The target was a bacterial N-formylglutamate amidohydrolase, an enzyme of histidine breakdown, and the binder was a 72-residue minibinder.

Target sequence: MDAVVLSCEHGGNHVPPKYRDSFRDAEQVLASHRGWDPGSLEVAQAFQRSTGAPLVSSTVTRLLVELNRSEGHANHFSQYTRDLPAETKRTINDQYYSPHRAAVQEAVERVRASGKRVIHLALHSFTPELDGEIRTAEIGLLYDPGRPGEKKFCAAWRTRLIALHANMRVRLNYPYLGKADGLTTSLRKKYSDAQYVGIELEVNQRLVTQDDAWQALIADLAQTFLTGVRPAVG

Starting binder: DFDFDDFDFAEYDDPGEMLRELRRRLRREYRRLRRNTGNRRLIRRFERNARRILRYGERVARYMRNGDYPRY

In silico complex, binder last:
């Protein structure tokens, strides 16, 4: 028996008013893929509607503090915030970082305490080009292959997606590794394979549009995911 | 082409093993493609995609050796 928890770490590029001076000349960067994951919140909300699951989301720019990196990681604070006073950085963590991480862990713990396995899906998007490298896959499924529950879930999800979209490129642990430092890795340290399946969905930002093709893709992602959570008999 | 899309870059603990298996699989798919088509446009597309996948594999190998892995 599975229950779903959804999270979205980079759903917007909002700068809280008290930190606006740190971002005075950053308007273009804030709007870019460096400031947030375009499309990711829209996908997360569609998954919430389809699954009825709790969604923990943030619309604060990743440039204030990176919710998908542990404290002490070099990329935890951006170039706009890393040189702020230590007390200010602690306040940013207390107001934005720790509450998001705690809310996700609390939702996961509620499912664990009920005796169900958690399927935690974190919704992300990635830029089609980074540092001169073109990234052609449409979908990445990021997980830890040392956890059989995650491996089985992602392999089956990929199969269902390709059955619906024969030409769609769905890659495993691309464009990043699911076992690298991040929110799902931190939760794997606290929960066994039997208790917790943590997956990041990465959608290529090239696909994020305002048309029917994008809406159909979102619907298909949610449908094929949900089939894996509570597989129908037969 | 579809065979290497199911390659799991995180399955390996050793970066040298990961790259060797990636290259071996890409060479196998290249030979299969060449046997089944003379279409030079398809062959060049495979070659471009293979180079991109190898560059990603090399980035993963650097992460495994160094522990430094920026996410963007």
């Amino acid at each position: 028996m599975d229950a779903v928890v959804l999270s979205c770490e980079h759903g917007g590029n909002h700068v809280p008013p008290k930190y606006r001076d740190s971002f005075r000349d950053a308007e273009q960067v804030l709007a870019s893929h460096r400031g947030w994951d375009p499309g990711s919140l829209e996908v997360a909300q569609a998954f919430q509607r389809s699954t009825g699951a709790p969604l923990v989301s943030s619309t604060v720019t990743r440039l204030l503090v990176e919710l998908n990196r542990s404290e002490g990681h070099a990329n935890h604070f951006s170039q706009y915030t890393r040189d702020l006073p230590a007390e200010t950085k602690r306040t940013i963590n207390d107001q934005y970082y720790s509450p998001h991480r705690a809310a996700v862990q609390e939702a996961v713990e509620r499912v664990r305490a009920s005796g169900k396995r958690v399927i935690h899906l974190a919704l992300h998007s990635f830029t089609p080009e980074l540092d001169g490298e073109i990234r052609t896959a449409e979908i990445g499924l990021l997980y830890d292959p040392g956890r059989p529950g995650e491996k089985k879930f992602c392999a089956a999800w990929r199969t269902r997606l390709i059955a619906l979209h024969a030409n769609m490129r769905v890659r495993l642990n691309y464009p990043y590794l699911g076992k690298a430092d991040g929110l799902t890795t931190s939760l794997r340290k606290k929960y066994s394979d039997a208790q917790y399946v943590g997956i990041e969905l990465e959608v290529n930002q090239r696909l994020v549009t305002q048309d029917d093709a994008w809406q159909a893709l979102i619907a298909d992602l949610a449908q094929t995911f949900l089939t894996g959570v509570r597989p129908a008999v037969g | 082409d579809f065979d290497f899309d199911d390659f799991d870059f995180a399955e390996y603990d050793d970066p040298g093993e990961m790259l060797r298996e990636l290259r071996r699989r890409l060479r196998r798919e290249y030979r299969r493609l060449r046997r089944n088509t003379g279409n030079r446009r398809l062959i060049r597309r495979f070659e471009r995609n293979a180079r991109r996948i190898l560059r990603y594999g090399e980035r993963v190998a650097r992460y495994m050796r160094n522990g430094d892995y920026p996410r963007y």

The site consisted mostly of loops. Target residues N173 to A180 offered aromatic and aliphatic surface along with exposed backbone, and the basic K151, R169, R171 and K179 also lined the site. The binder met it with an acidic N-terminal loop, its second helix and its C-terminal tail. All structures and binding effects here were computed, and would need experiments to confirm them.

## Mutant 1: position 8

The first mutation was D to R at position 8, in the N-terminal loop. The aspartate had hydrogen-bonded to target Y143 and N173 and rested against P145 and L172. The predicted verdict on binding was strongly unfavorable. The arginine kept only the L172 contact, and nearby binder residues lost contacts with target K179. A long, positive side chain probably could not replace a short hydrogen-bond acceptor on this basic surface.

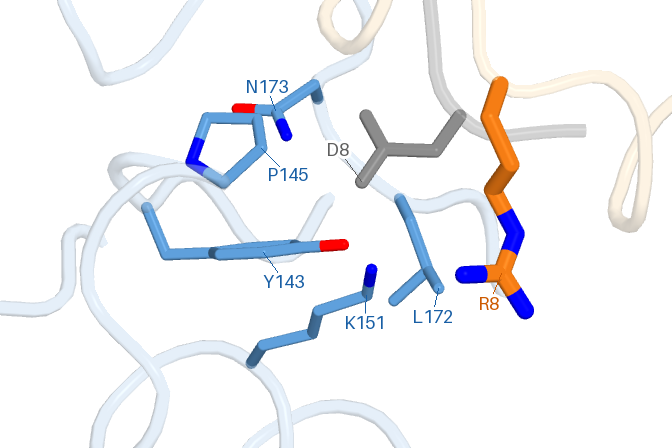
D to R at position 8, with the old side chain gray, the new one orange, and target Y143, P145, K151, L172 and N173 blue. Dashes in these pictures mark polar contacts in a single prediction; the discussion ignores those that don't recur across predictions.

## Mutant 2: position 4

F to M at position 4 changed a loop residue with no lasting target contact. The target was predicted to find this mutant an essentially unchanged partner. Methionine did not engage either, so the choice between these hydrophobic residues seemed to matter little. The starting design remained the baseline.

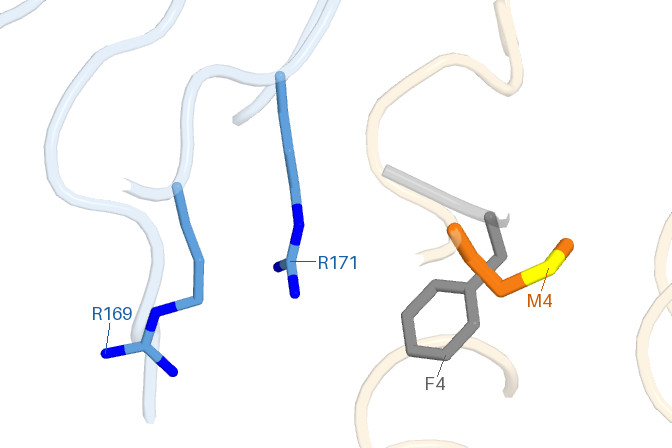
F to M at position 4, with target R169 and R171.

## Mutant 3: position 13

D to F at position 13 replaced a loop aspartate that only grazed target K179. The binder bearing it was predicted to stick less well than the baseline. Phenylalanine found no stable partner, and binder Y12 lost its backbone hydrogen bond to target K179. The acid may have helped hold the loop near that lysine.

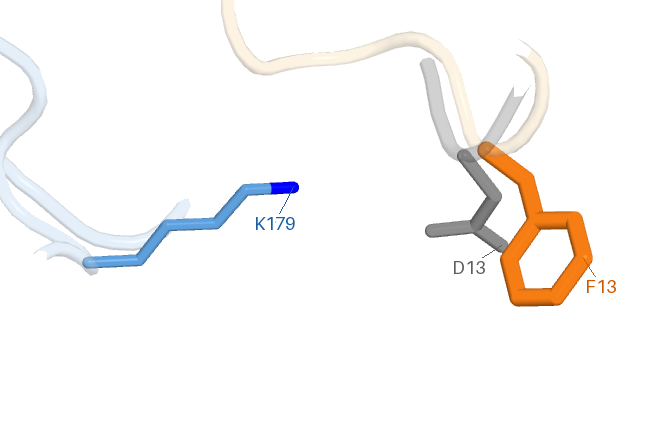
D to F at position 13, with target K179.

## Mutant 4: position 69

Y to D at position 69 altered the tail. The tyrosine had lain against target Y176 and A180, hydrogen-bonded to the L177 backbone, and bonded to target R69 through its own backbone. The mutation appeared to improve predicted binding, and this mutant became the baseline.

The aspartate made no steady contact in this model. Elsewhere, binder F9 gained contact with target Y174 and binder R59 bonded to the target P175 backbone, while other hydrogen bonds disappeared. Negative charge may have suited the basic surroundings, but the contacts did not clearly explain the gain.

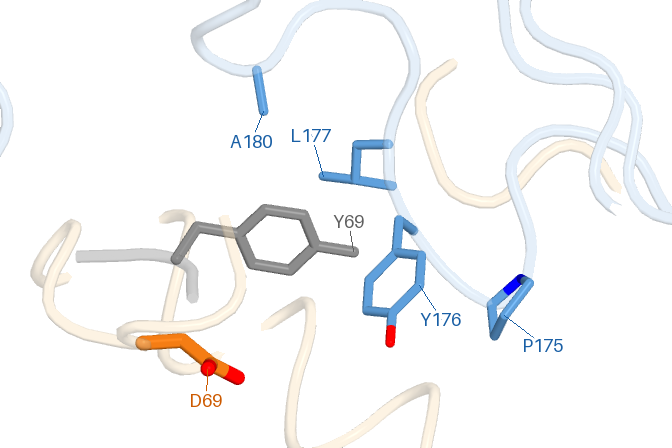
Y to D at position 69, with target P175, Y176, L177 and A180.

## Mutant 5: positions 2 and 10

F to W at position 2 came with A to G at position 10. The phenylalanine had brushed target R158, while the alanine had touched target P145, N173 and K179 and made a backbone hydrogen bond to K179. The computed verdict was favorable, and both mutations were carried forward.

Tryptophan made no persistent contact, and glycine kept just the backbone bond. Glycine may have let the loop settle more comfortably, although neither mutation was tested alone.

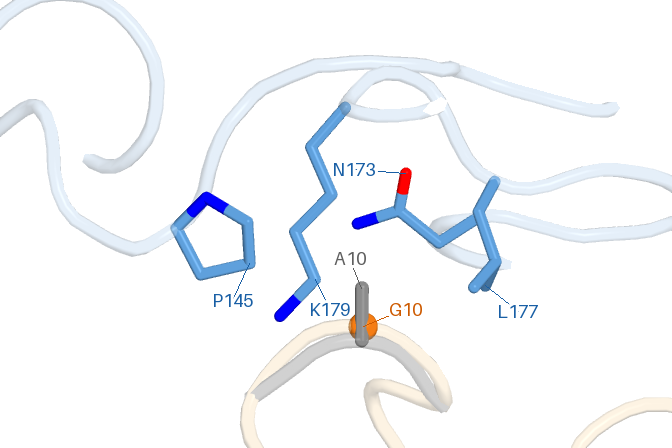
A to G at position 10, with target P145, N173, L177 and K179.

## Mutant 6: positions 5 and 11

D to Y at position 5 and E to N at position 11 replaced loop acids that formed salt bridges with target R171 and K151, respectively. The target was expected to find this mutant a looser partner. Tyrosine lay against target R169 and R171, and asparagine touched P145 and hydrogen-bonded to K151. These neutral contacts probably did not repay the lost charge pairs.

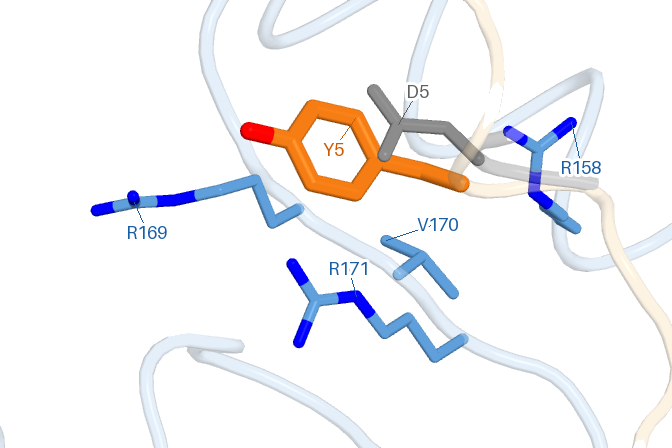
D to Y at position 5, with target R158, R169, V170 and R171.

## Mutant 7: positions 10 and 53

G to D at position 10 was paired with I to E at position 53, in the second helix. The glycine backbone had bonded to target K179, and the isoleucine had leaned on target R171. This binder was modelled as sticking worse than the baseline.

Yet binder D10 formed a salt bridge with target K179, and binder E53 paired with target R169 and R171. The cost of burying charges or restricting the loop may have outweighed these gains, since the contacts alone did not account for the result.

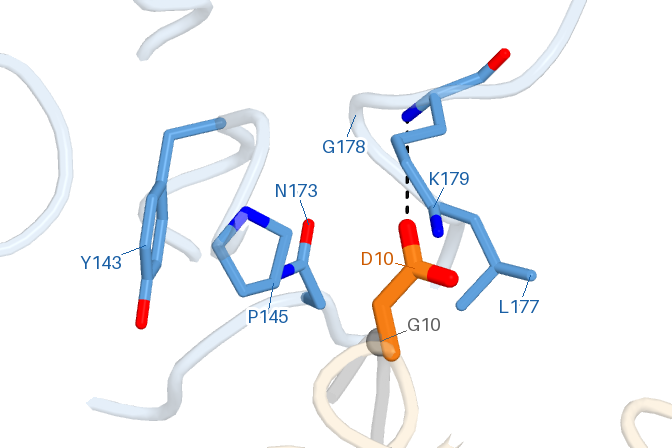
G to D at position 10, with target P145, N173, L177 and K179.

## Mutant 8: positions 1, 49 and 56

This mutant combined D to M at position 1, N to E at position 49 and Y to T at position 56. The aspartate had paired with target R158. On the helix, the asparagine had skimmed target T136 and R169, while the tyrosine had covered target Y174 and P175 and bonded to the N173 and Y176 backbone. Together the mutations appeared to improve computed binding, giving a new baseline.

Methionine touched target I162, glutamate hydrogen-bonded to T136 and formed a salt bridge with R169, and threonine bonded to E133 while still touching Y174. Binder D13 also gained a salt bridge with target K179. Better charge pairing was a plausible reason, but no single mutation could take the credit.

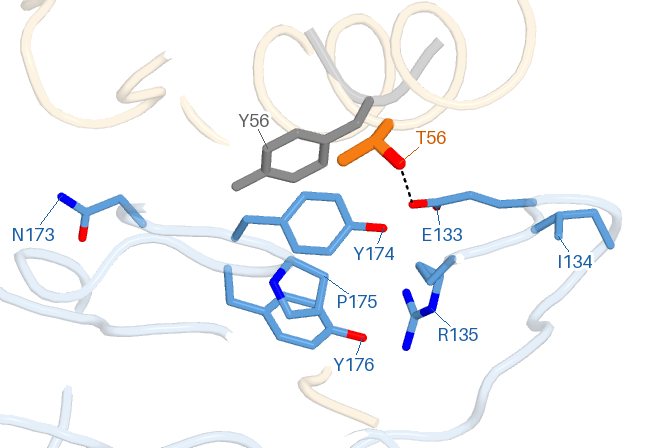
Y to T at position 56, with target E133, N173, Y174, P175 and Y176.

## Mutant 9: positions 52, 56 and 69

The mutations were R to A at position 52, T to Y at position 56 and D to F at position 69. The arginine had rested on target I134 and T136, and the threonine had engaged E133 and Y174. In this baseline, the aspartate touched target Y176 and made a backbone bond to target R69. The predicted verdict was unfavorable.

Alanine scarcely reached the arginine's partners, whereas tyrosine recovered its bonds to the target backbone and phenylalanine added contact with target L177. Lost packing at position 52 may have hurt, as may the return of aromatic rings to the other two positions.

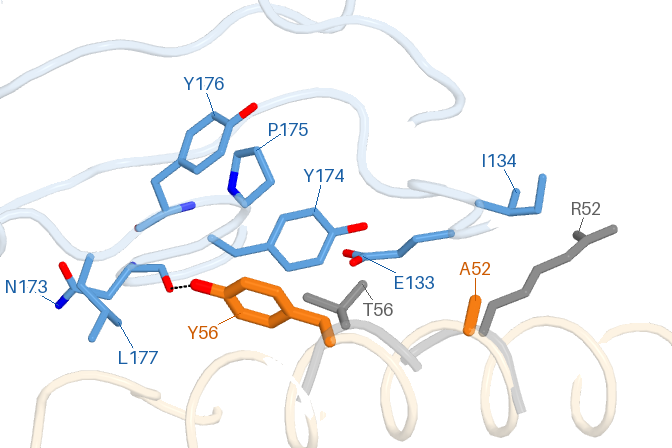
T to Y at position 56 and R to A at position 52, with target E133, I134 and N173 to L177.

## Mutant 10: position 10

G to F at position 10 changed the loop residue whose backbone bonded to target K179. The target was predicted to find this a far looser partner. No reliable bound arrangement emerged, so new contacts could not be assigned. The ring was probably too large for a spot where alanine had already touched target P145 and N173.

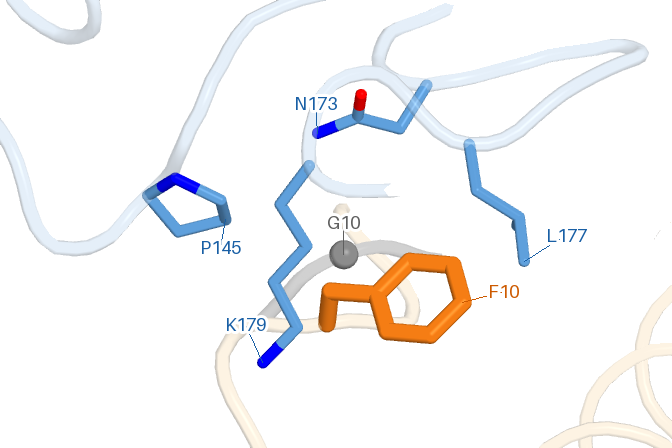
G to F at position 10, with target P145, N173, L177 and K179.

## Mutant 11: positions 9, 11 and 72

F to N at position 9, E to W at position 11 and Y to E at position 72 came together. The phenylalanine had contacted target N173 and Y174 and paired backbones with L172, and the glutamate had bridged to target K151. The terminal tyrosine had nestled among target H33, R34, R62 and L130.

This binder was expected to stick far worse than the baseline, and could not be placed with confidence. Losing aromatic packing at both ends along with a salt bridge was a likely cause, though the effects could not be separated.

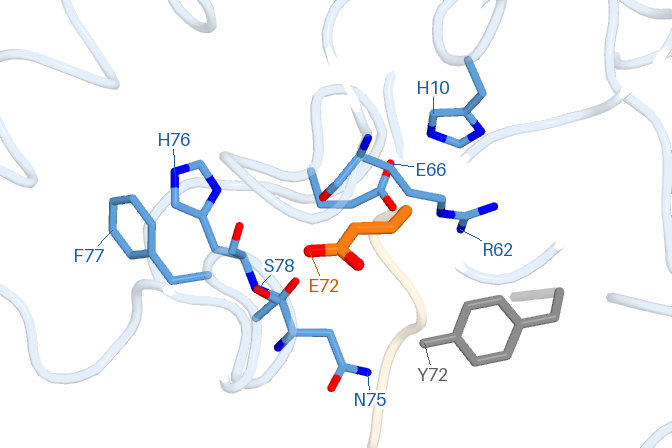
Y to E at position 72, overlaid on the baseline pose, with target H10, R62, E66 and N75 to S78.

## Mutant 12: positions 5, 6 and 11

Here D to N at position 5 joined D to K at position 6 and E to D at position 11. Binder D5 and E11 had formed salt bridges with target R171 and K151, while binder D6 had hardly reached target R158 and L172. The set appeared to have little effect on predicted binding and was not kept.

Asparagine hydrogen-bonded to target R171, lysine lay against R158, and the shorter acid preserved the K151 bridge. Binder E49 also picked up a bridge to target R171, perhaps compensating for the one lost.

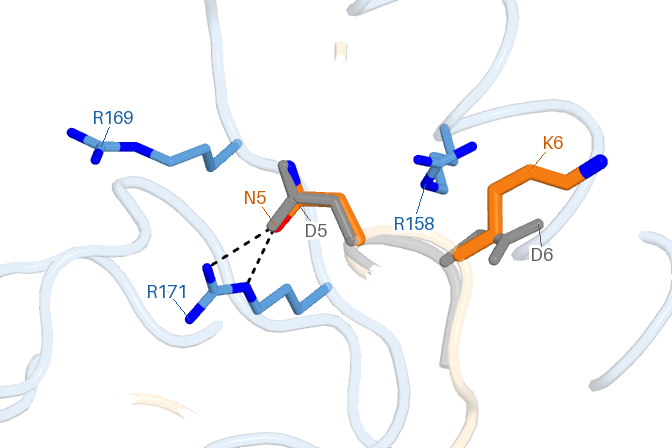
D to N at position 5 and D to K at position 6, with target R158, R169 and R171.

## Mutant 13: positions 10, 49 and 63

This mutant carried G to D at position 10, E to N at position 49 and Y to R at position 63. The glycine had bonded to target K179, the glutamate had engaged T136 and R169, and the helical tyrosine had covered L177 and A180. The computed verdict was strongly unfavorable, with no trustworthy pose.

Removing a salt bridge and setting a charge against hydrophobic surface could both have contributed. Aspartate at position 10 again accompanied a loss, but was never tested alone.

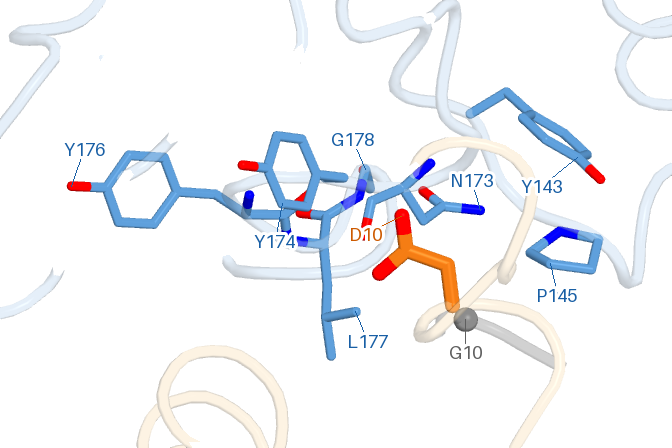
G to D at position 10, overlaid on the baseline pose, with target Y143, P145, N173 and L177.

## Mutant 14: positions 8 and 53

D to Y at position 8 accompanied I to Y at position 53. The aspartate had hydrogen-bonded to target Y143 and N173, and the isoleucine had touched target R171. The target was expected to find this a much looser partner, and the bound geometry was uncertain. As with arginine earlier, a bulky residue at position 8 probably disrupted a close polar fit, although position 53 may have shared the blame.

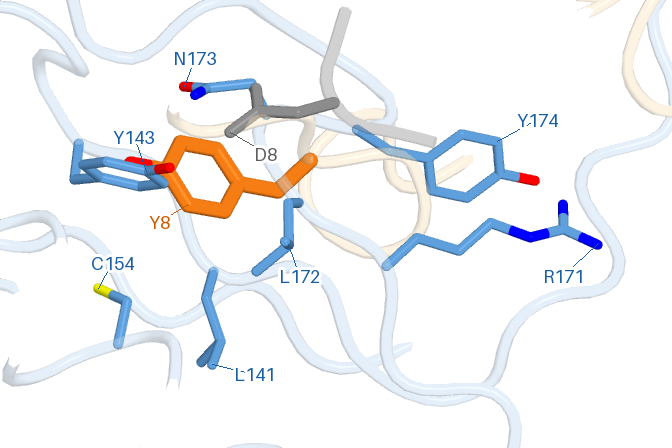
D to Y at position 8, overlaid on the baseline pose, with target Y143 and R171 to Y174.

## Mutant 15: positions 68 and 70

D to W at position 68 and P to V at position 70 changed tail residues that grazed target N75, with the proline also brushing Y176. This binder was predicted to stick about as well as the baseline, which was retained. Tryptophan stayed at the margin, and valine made a backbone bond to target Y176. Both side chains seemed too peripheral to matter much.

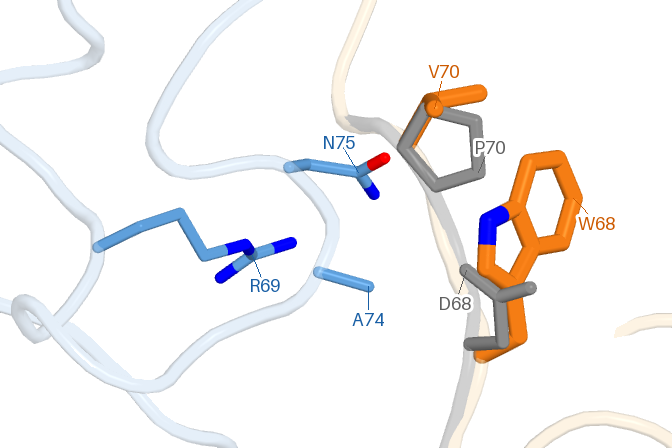
P to V at position 70 and D to W at position 68, with target R69, A74 and N75.

## Mutant 16: positions 12 and 71

Y to L at position 12 was combined with R to V at position 71. The tyrosine backbone had bonded to target K179. The arginine had formed a salt bridge with target E200 and lain against target Y176 and R69, despite the latter's like charge. The pair appeared to impair predicted binding severely, leaving no dependable pose. Valine could not have kept the salt bridge, a plausible cause, but an effect of leucine on the loop could not be excluded.

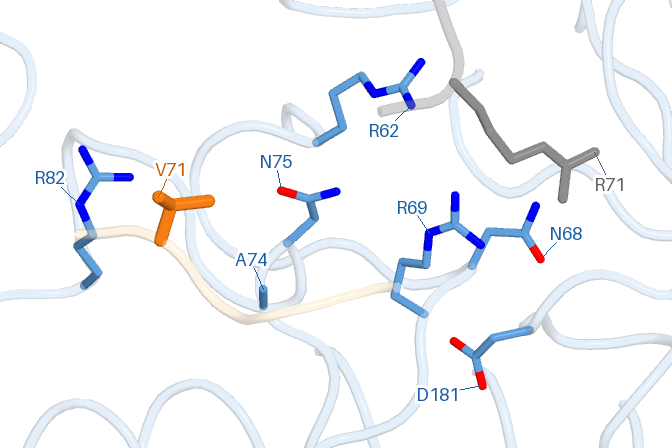
R to V at position 71, overlaid on the baseline pose, with target R62, N68, R69, N75 and D181.

## What the predictions favored

The best design was mutant 8, predicted to bind far better than the start, with a confidently modelled interface. It carried the new residues M1, W2, G10, E49, T56 and D69.

Final binder: MWDFDDFDFGEYDDPGEMLRELRRRLRREYRRLRRNTGNRRLIRRFEREARRILRTGERVARYMRNGDDPRY

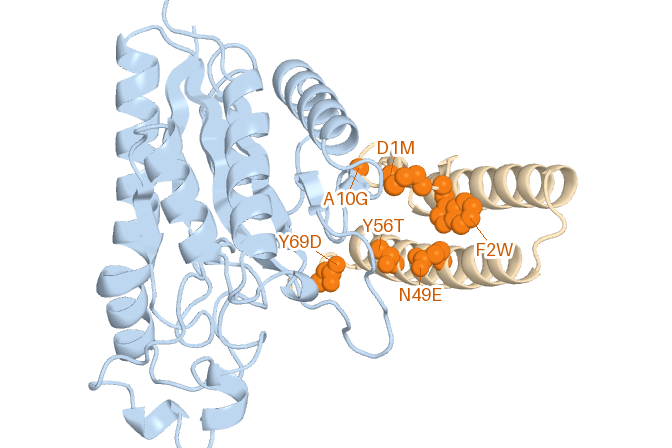
The final complex, with the target pale blue, the binder pale orange and side chains that differ from the start as orange spheres.

In the binder's N-terminal loop, the predictions favored aspartate at 8 for target Y143 and N173, a very small residue at 10, and acids at 11 and 13 for target K151 and K179. Along the helix, they favored an acid at 49 facing target R169, the long R52 against I134 and T136, and a small polar residue at 56 near E133. Binder I53 rested on target R171, while binder V60, Y63 and M64 covered target L177. The favored design also kept aromatics at 9 and 72 and an arginine at 71 reaching target E200, with aspartate preferred to tyrosine at 69.

The preferences at 8, 10, 13 and 69 rested on single mutations, and the rest on combined mutations or modelled contacts. Binder positions 4, 6, 68 and 70 tolerated the substitutions tried. The predictions argued against bulk at 8 or 10, against stripping acids from the loop without compensation, and against assuming that extra contacts meant tighter binding.